A methionine on one of the target's helices sits at the middle of this binding site, ringed by side chains from the binder. The target is a DUF3795 domain-containing protein from Thermotogota, and the binder is a nanobody, numbered sequentially along its chain. All structures and effects here are computed, and none is confirmed by experiment.

Target sequence: MEELGFCGIDCTVCPAYQATIRNDAAMREKTAAEWTKMFGNDFEMEDIVCYGCQEREKPVFGYCDKCRVRLCALERGVLTCAECSDYVCEKLAEFYEQVPQEKARMDKRHEVFLRSQRPE

Starting nanobody: QVQLVESGGGLVQAGGSLRLSCAASGFTSPIYGAAWYRQAPGKEREWVAAINLFGLFTKYADSVKGRFTISRDNAKNTVYLQMNSLKPEDTAVYYCYVVASDSYWGQGTQVTVSA

In silico complex, binder last:
Amino acid sequence: MEELGFCGIDCTVCPAYQATIRNDAAMREKTAAEWTKMFGNDFEMEDIVCYGCQEREKPVFGYCDKCRVRLCALERGVLTCAECSDYVCEKLAEFYEQVPQEKARMDKRHEVFLRSQRPE
Amino acid sequence: QVQLVESGGGLVQAGGSLRLSCAASGFTSPIYGAAWYRQAPGKEREWVAAINLFGLFTKYADSVKGRFTISRDNAKNTVYLQMNSLKPEDTAVYYCYVVASDSYWGQGTQVTVSA
């Protein structure tokens, strides 16, 4: 199964996730250097840790920790935002303006969810 | 062979708009994130904007915040920079920087904003 974030991203493509589940120190170090240049921030190896968007007890990357979509999904207890009655909410709409392909995947998942909720 | 090709630059009047594209090809792994940098004549290359994993997080330099929008289309492996309310001080060569399994710089595209 894919490691799907609440908003529909695939966490398995994230270097921080991969470095974490593989316990790969070299990958963590390389990722820290690249993300420092990408974000204009200083990142250390210790900052490059993420057990996946849906993780509740183990660490997630600091930006994921503050994500409005993730925090909302955790509070509501949904499997993903596709199984939320408020799909597509304002938070998702802003995100999906940037990434319409992720929206398309989640739209299909939401259609399946709606069908499963109908009596007969 | 990995290639990053910037496009969309050109000459524009102050107050105008341009949309830059950075098309990535030859990547064997997913693109995690990208940034735009710019370099004005006689100045050092400066960071402008960044976007990460599927556009979930964006960040902007103070000098462009509210005027520029970074975005991406993962299906096309392309990163965009929408530049609105352009000023002469935005004149520079704009470069994309892309992070995947490795990191890469584009060759740059010239943006010139006339008074």

The methionine is M38, and the binder's Y32, A35, Y97 and V99 pack against it. Next door, target F39 meets the binder's W47, A50, N52 and F57. The starting nanobody serves as the parent sequence until a variant improves on it.

## Variant 1: positions 52, 53 and 99

With N52D/L53W/V99A, predicted affinity decreases. In CDR2, D52 only grazes target F39, where asparagine packed, and W53 finds no stable partner. In CDR3, A99 loses target E34 and hardly reaches M38. A carboxylate beside an aromatic ring is a plausible liability, though the three effects cannot be separated.

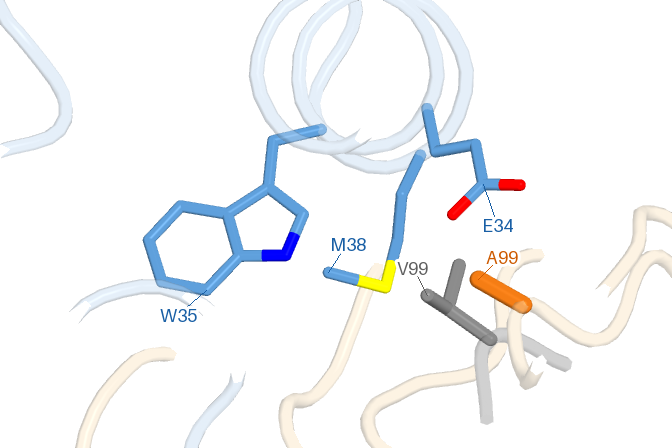
V99A near target E34, W35 and M38, with the old side chain gray, the new one orange and target residues blue. Only one of the repeated predictions is pictured each time, with dashes for its possible hydrogen bonds; a bond that most other predictions lack is treated as absent in the text.

## Variant 2: positions 54 and 102

Predicted affinity decreases for F54L/D102A. Leucine at CDR2 position 54 keeps target I9 but trades F95 for C14. A102 removes a like-charge approach to target E34 and makes no lasting contact. That relief should help, so the cost may lie in the lost ring or in weaker CDR3 packing, since binder V99 leaves M38 and S103 leaves E34.

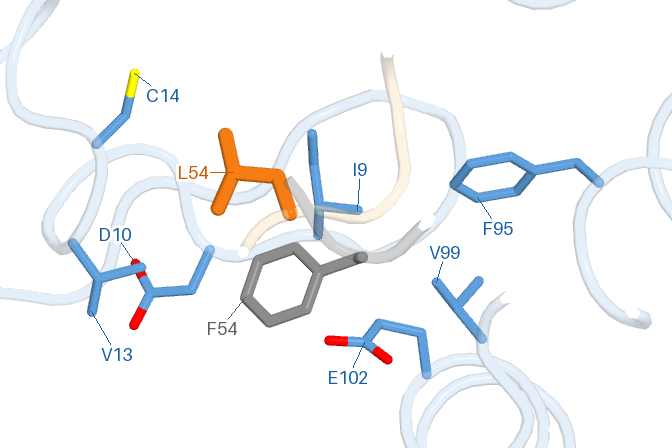
F54L among target I9, V13, C14 and F95.

## Variant 3: positions 52 and 99

N52S/V99A leaves predicted affinity essentially unchanged. S52 packs on target M38 and F39, A99 loses its hold on both E34 and M38, and binder Y32 gains a hydrogen bond to E34. Alanine at 99 is tolerable in this setting, which suggests that D52 or W53 contributes to the loss in variant 1.

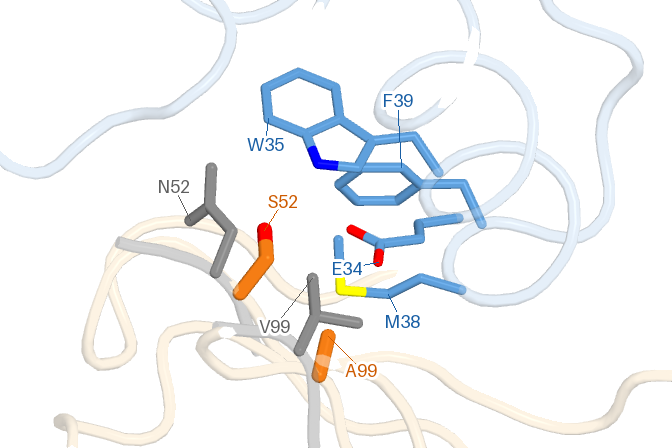
N52S/V99A beside target E34, W35, M38 and F39.

## Variant 4: positions 32, 33 and 103

For Y32R/G33Y/S103R, predicted affinity decreases sharply. The complex has no reliable pose, so only the parent's contacts can guide us. There, Y32 in CDR1 lies against target C14, P15, W35 and M38, G33 brushes M38, and S103 packs on E34. Arginine probably suits the nonpolar patch at 32 poorly, and a ring at 33 may not fit.

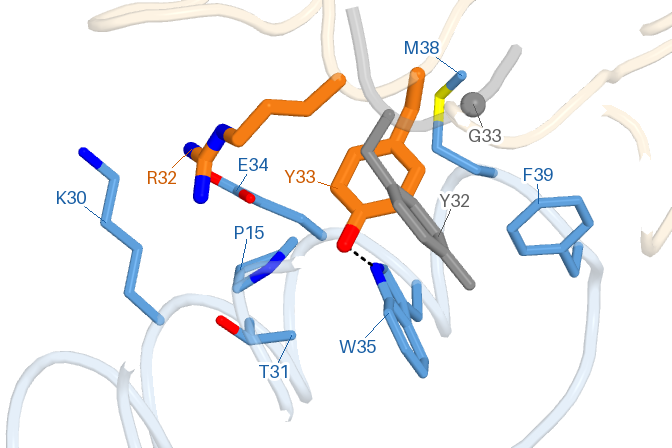
Y32R/G33Y near target P15, W35 and M38.

## Variant 5: positions 34, 50 and 97

A34I/A50E/Y97G brings a large decrease in predicted affinity, and the binder cannot be placed with confidence. Glycine removes the ring that covers target K37 and M38. Glutamate puts a charge where binder A50 meets target F39, while isoleucine enlarges a residue that only skims M38. Any of these could disrupt the center of the interface.

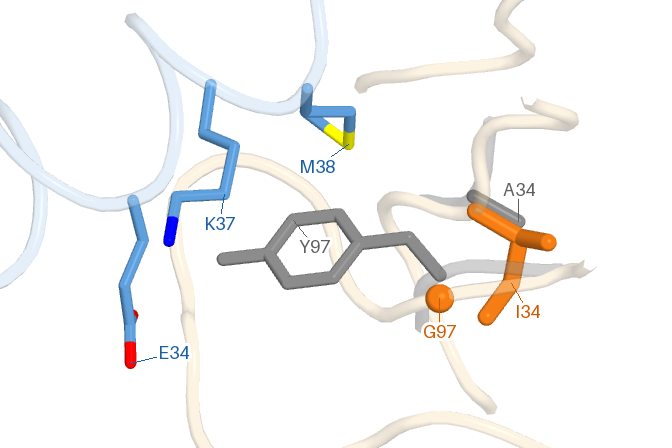
Y97G/A34I laid onto the parent's pose, with target E34, K37 and M38.

## Variant 6: positions 97 and 101

Predicted affinity decreases steeply with Y97Q/S101T, and no dependable pose emerges. Binder S101 hydrogen-bonds to target K30 through its backbone, which threonine could in principle also do. The likelier cause is Q97, whose flexible amide is a poor substitute for a flat ring against target K37 and M38.

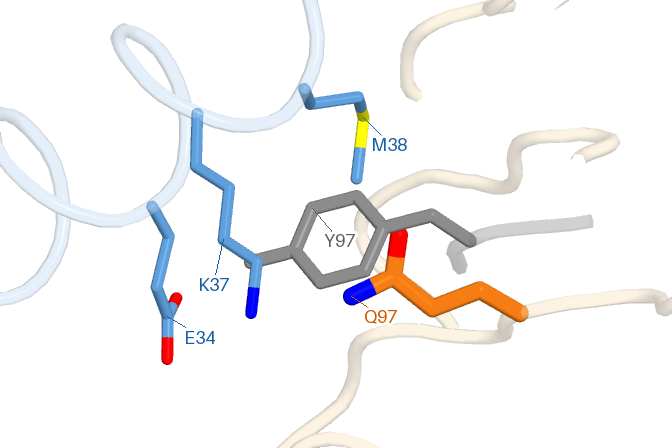
Y97Q beside target E34, K37 and M38.

## Variant 7: positions 33 and 59

G33N/K59R decreases predicted affinity greatly. In the parent, binder K59 hydrogen-bonds to target N41 and the backbone of F39. Arginine keeps the charge but changes the donor geometry, and asparagine adds a side chain close to target M38. With no trustworthy pose, either explanation remains open.

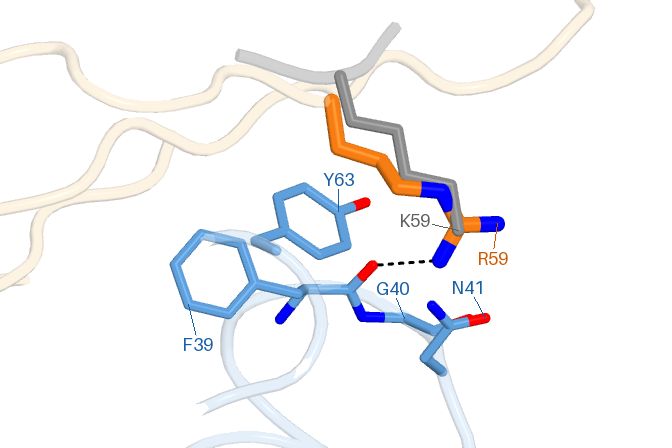
K59R near target F39, G40 and N41.

## Variant 8: positions 54, 56 and 57

Under F54K/L56I/F57L, predicted affinity decreases. I56 still packs on target F95, and L57 still reaches F39 and Y63. K54 retains target I9 but loses F95. Removing two rings and adding a charge probably weakens this hydrophobic face of CDR2, even though most of its partners remain.

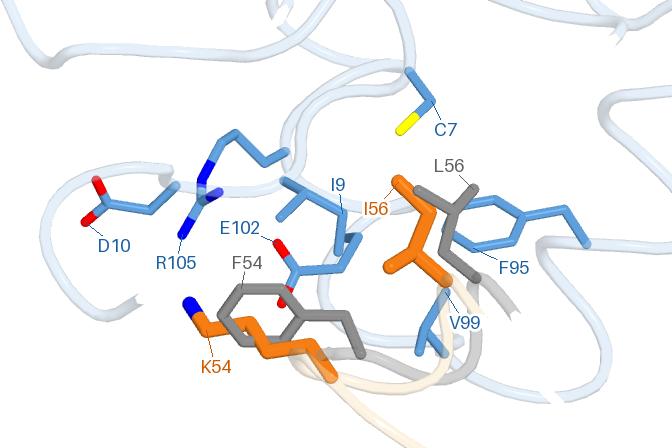
F54K/L56I beside target I9 and F95.

## Variant 9: positions 32, 97 and 101

Y32L/Y97A/S101R produces a large decrease in predicted affinity, with no well-defined complex. Both binder tyrosines that flank target M38 are gone, and smaller aliphatic side chains presumably cover it less well. R101 also brings positive charge to a position next to target K30.

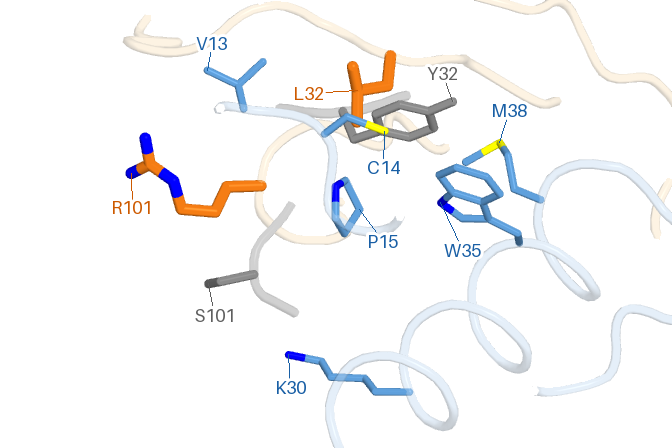
Y32L/S101R near target P15, K30, W35 and M38.

## Variant 10: positions 32 and 35

With Y32L/A35K, predicted affinity decreases markedly and the pose is uncertain. Binder A35 packs its methyl group directly on target M38, so a long, charged lysine is probably hard to accommodate. Leucine at 32 also gives up the ring that lies against target P15 and W35.

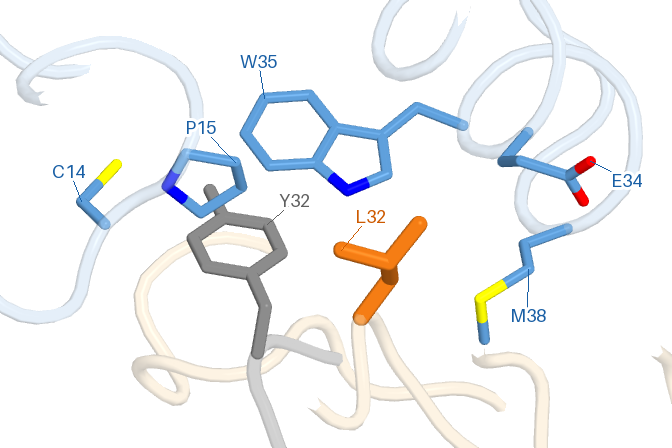
Y32L beside target C14, P15, W35 and M38.

## Variant 11: positions 52 and 55

Predicted affinity increases with N52F/G55P. Where asparagine packed only on target F39, F52 reaches W35, M38, F39 and F61, a largely aromatic cluster well matched to a phenyl ring. P55 packs on target Y63, C64 and C67, whereas glycine merely brushed Q98. Binder Y32 also gains a hydrogen bond to W35, and F54 shifts from F95 to C14.

Broader nonpolar packing is the likely explanation, and both mutations supply some. This variant becomes the parent sequence.

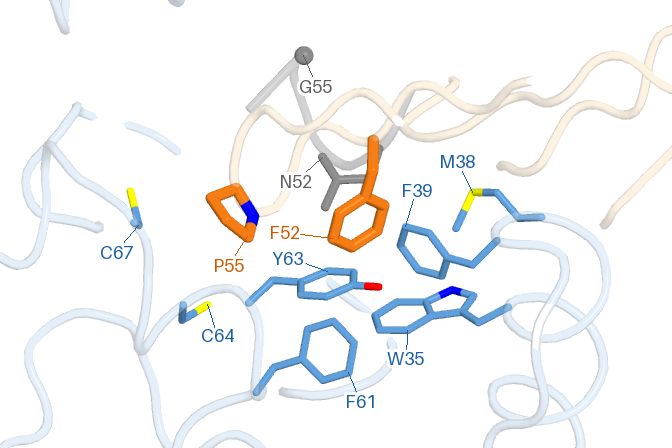
N52F/G55P among target W35, M38, F39, F61, Y63, C64 and C67.

## Variant 12: positions 32 and 33

Y32W/G33K decreases predicted affinity substantially, leaving no credible pose. Tryptophan is aromatic but bulkier, and lacks the hydroxyl with which binder Y32 probably bonds to target W35. Lysine adds length and charge near M38. Every substitution tried at G33 accompanies a large loss, suggesting little room there, although none is tested alone.

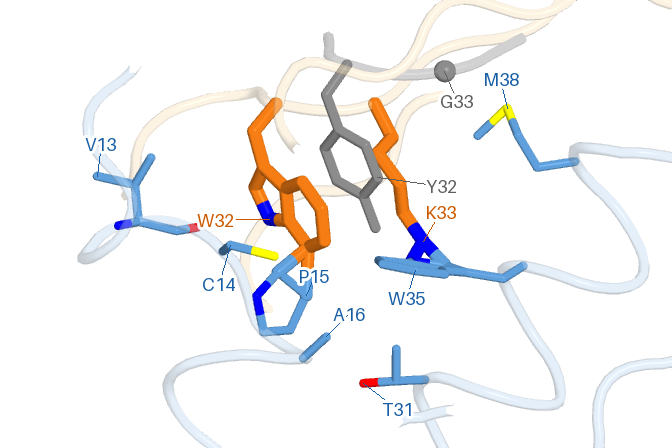
Y32W/G33K near target P15, W35 and M38.

## Variant 13: positions 32 and 52

For Y32F/F52Y, predicted affinity decreases. In effect, a hydroxyl moves from one binder ring to the other. F32 loses both its hydrogen bond and its packing with target W35, settling on V13, C14 and P15. Y52 keeps target M38 and F39 but loses W35 and F61. The hydroxyl appears useful at 32, unwelcome at 52, or both.

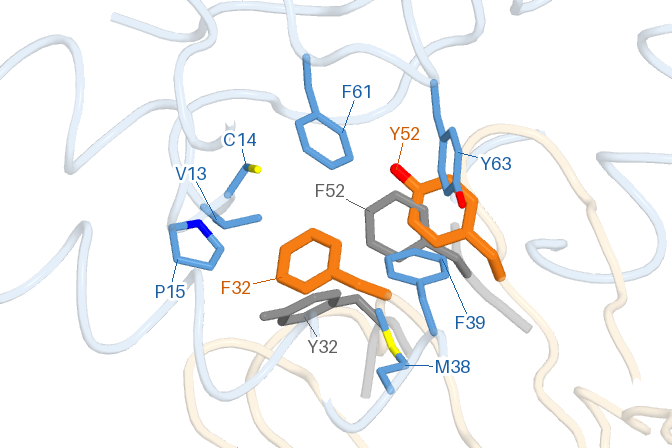
F52Y/Y32F with target V13, C14, P15, M38, F39 and F61.

## Variant 14: positions 54, 58 and 99

Predicted affinity holds about level with F54H/T58K/V99L. H54 keeps target I9 and C14 but loses V13. K58, like the threonine before it, has no consistent target contact, and L99 packs on E34 and M38 as valine did. Binder R72 gains a backbone hydrogen bond to target Q98, while S103 loses a hydrogen bond to E34. These small changes may cancel.

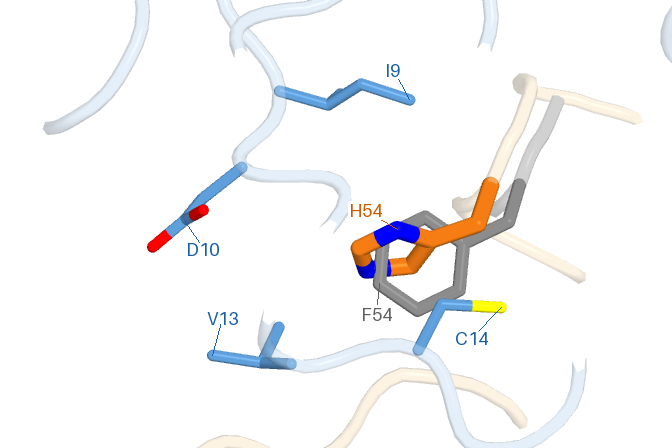
F54H beside target I9, V13 and C14.

## Variant 15: positions 55, 58 and 99

P55G/T58K/V99L increases predicted affinity. Restoring glycine gives up the proline's packing on target Y63, C64 and C67, but binder F57 picks up C67 and L56 gains I9. K58 only grazes target Q98, and L99 again lies on E34 and M38.

Compared with variant 14, this sequence keeps F54 and drops the proline, so one or both of those differences matter. A more flexible CDR2 may seat its hydrophobic side chains better, although the contacts do not clearly explain the gain. This becomes the parent sequence.

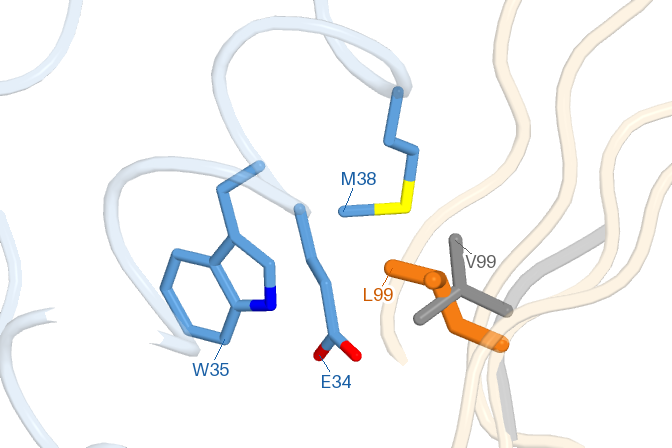
V99L beside target E34, W35 and M38.

## Variant 16: positions 35, 55 and 99

With A35Y/G55P/L99R, predicted affinity decreases sharply, and the binding pose is unresolved. Proline at 55 is tolerated in variant 11, so suspicion falls on the other mutations. Tyrosine probably crowds target M38 where alanine fits. Arginine could pair with target E34, but it replaces a nonpolar neighbor of M38.

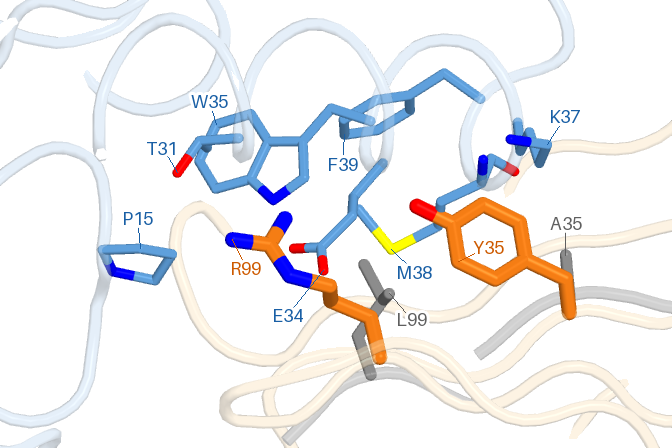
L99R/A35Y laid onto the parent's pose, with target E34, K37, M38 and F39.

## What the target asks of a binder

The best design is variant 15, which carries N52F/T58K/V99L relative to the start. Its predicted affinity is much higher, and its interface is modelled with confidence.

Final nanobody: QVQLVESGGGLVQAGGSLRLSCAASGFTSPIYGAAWYRQAPGKEREWVAAIFLFGLFKKYADSVKGRFTISRDNAKNTVYLQMNSLKPEDTAVYYCYVLASDSYWGQGTQVTVSA

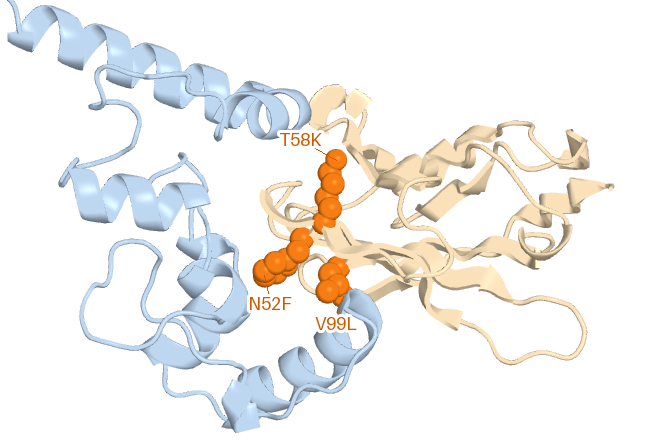
The final complex, with the target pale blue, the binder pale orange and side chains that differ from the start as orange spheres.

The predictions favor a close, nonpolar enclosure of target M38 and F39. On the binder, that means phenylalanine at 52, tyrosines at 32 and 97, small residues at 33, 35 and 50, and an aliphatic side chain such as leucine at 99. Binder F54, L56 and F57 extend the hydrophobic surface over target I9, V13, Y63, C67 and F95, with glycine at 55 in the best design.

Polar contacts line the edge. Binder Y37, W47 and K59 hydrogen-bond to the target backbone at K37, M38 and F39, respectively, while S101 and D102 engage target K30, the latter through a salt bridge.

Because the mutations come in groups, preferences at single positions remain inferences. Taken together, the predictions argue against added bulk or charge at binder positions 33, 35 and 50, against charge at 52, 54 or 99, and against replacing either tyrosine at 32 or 97.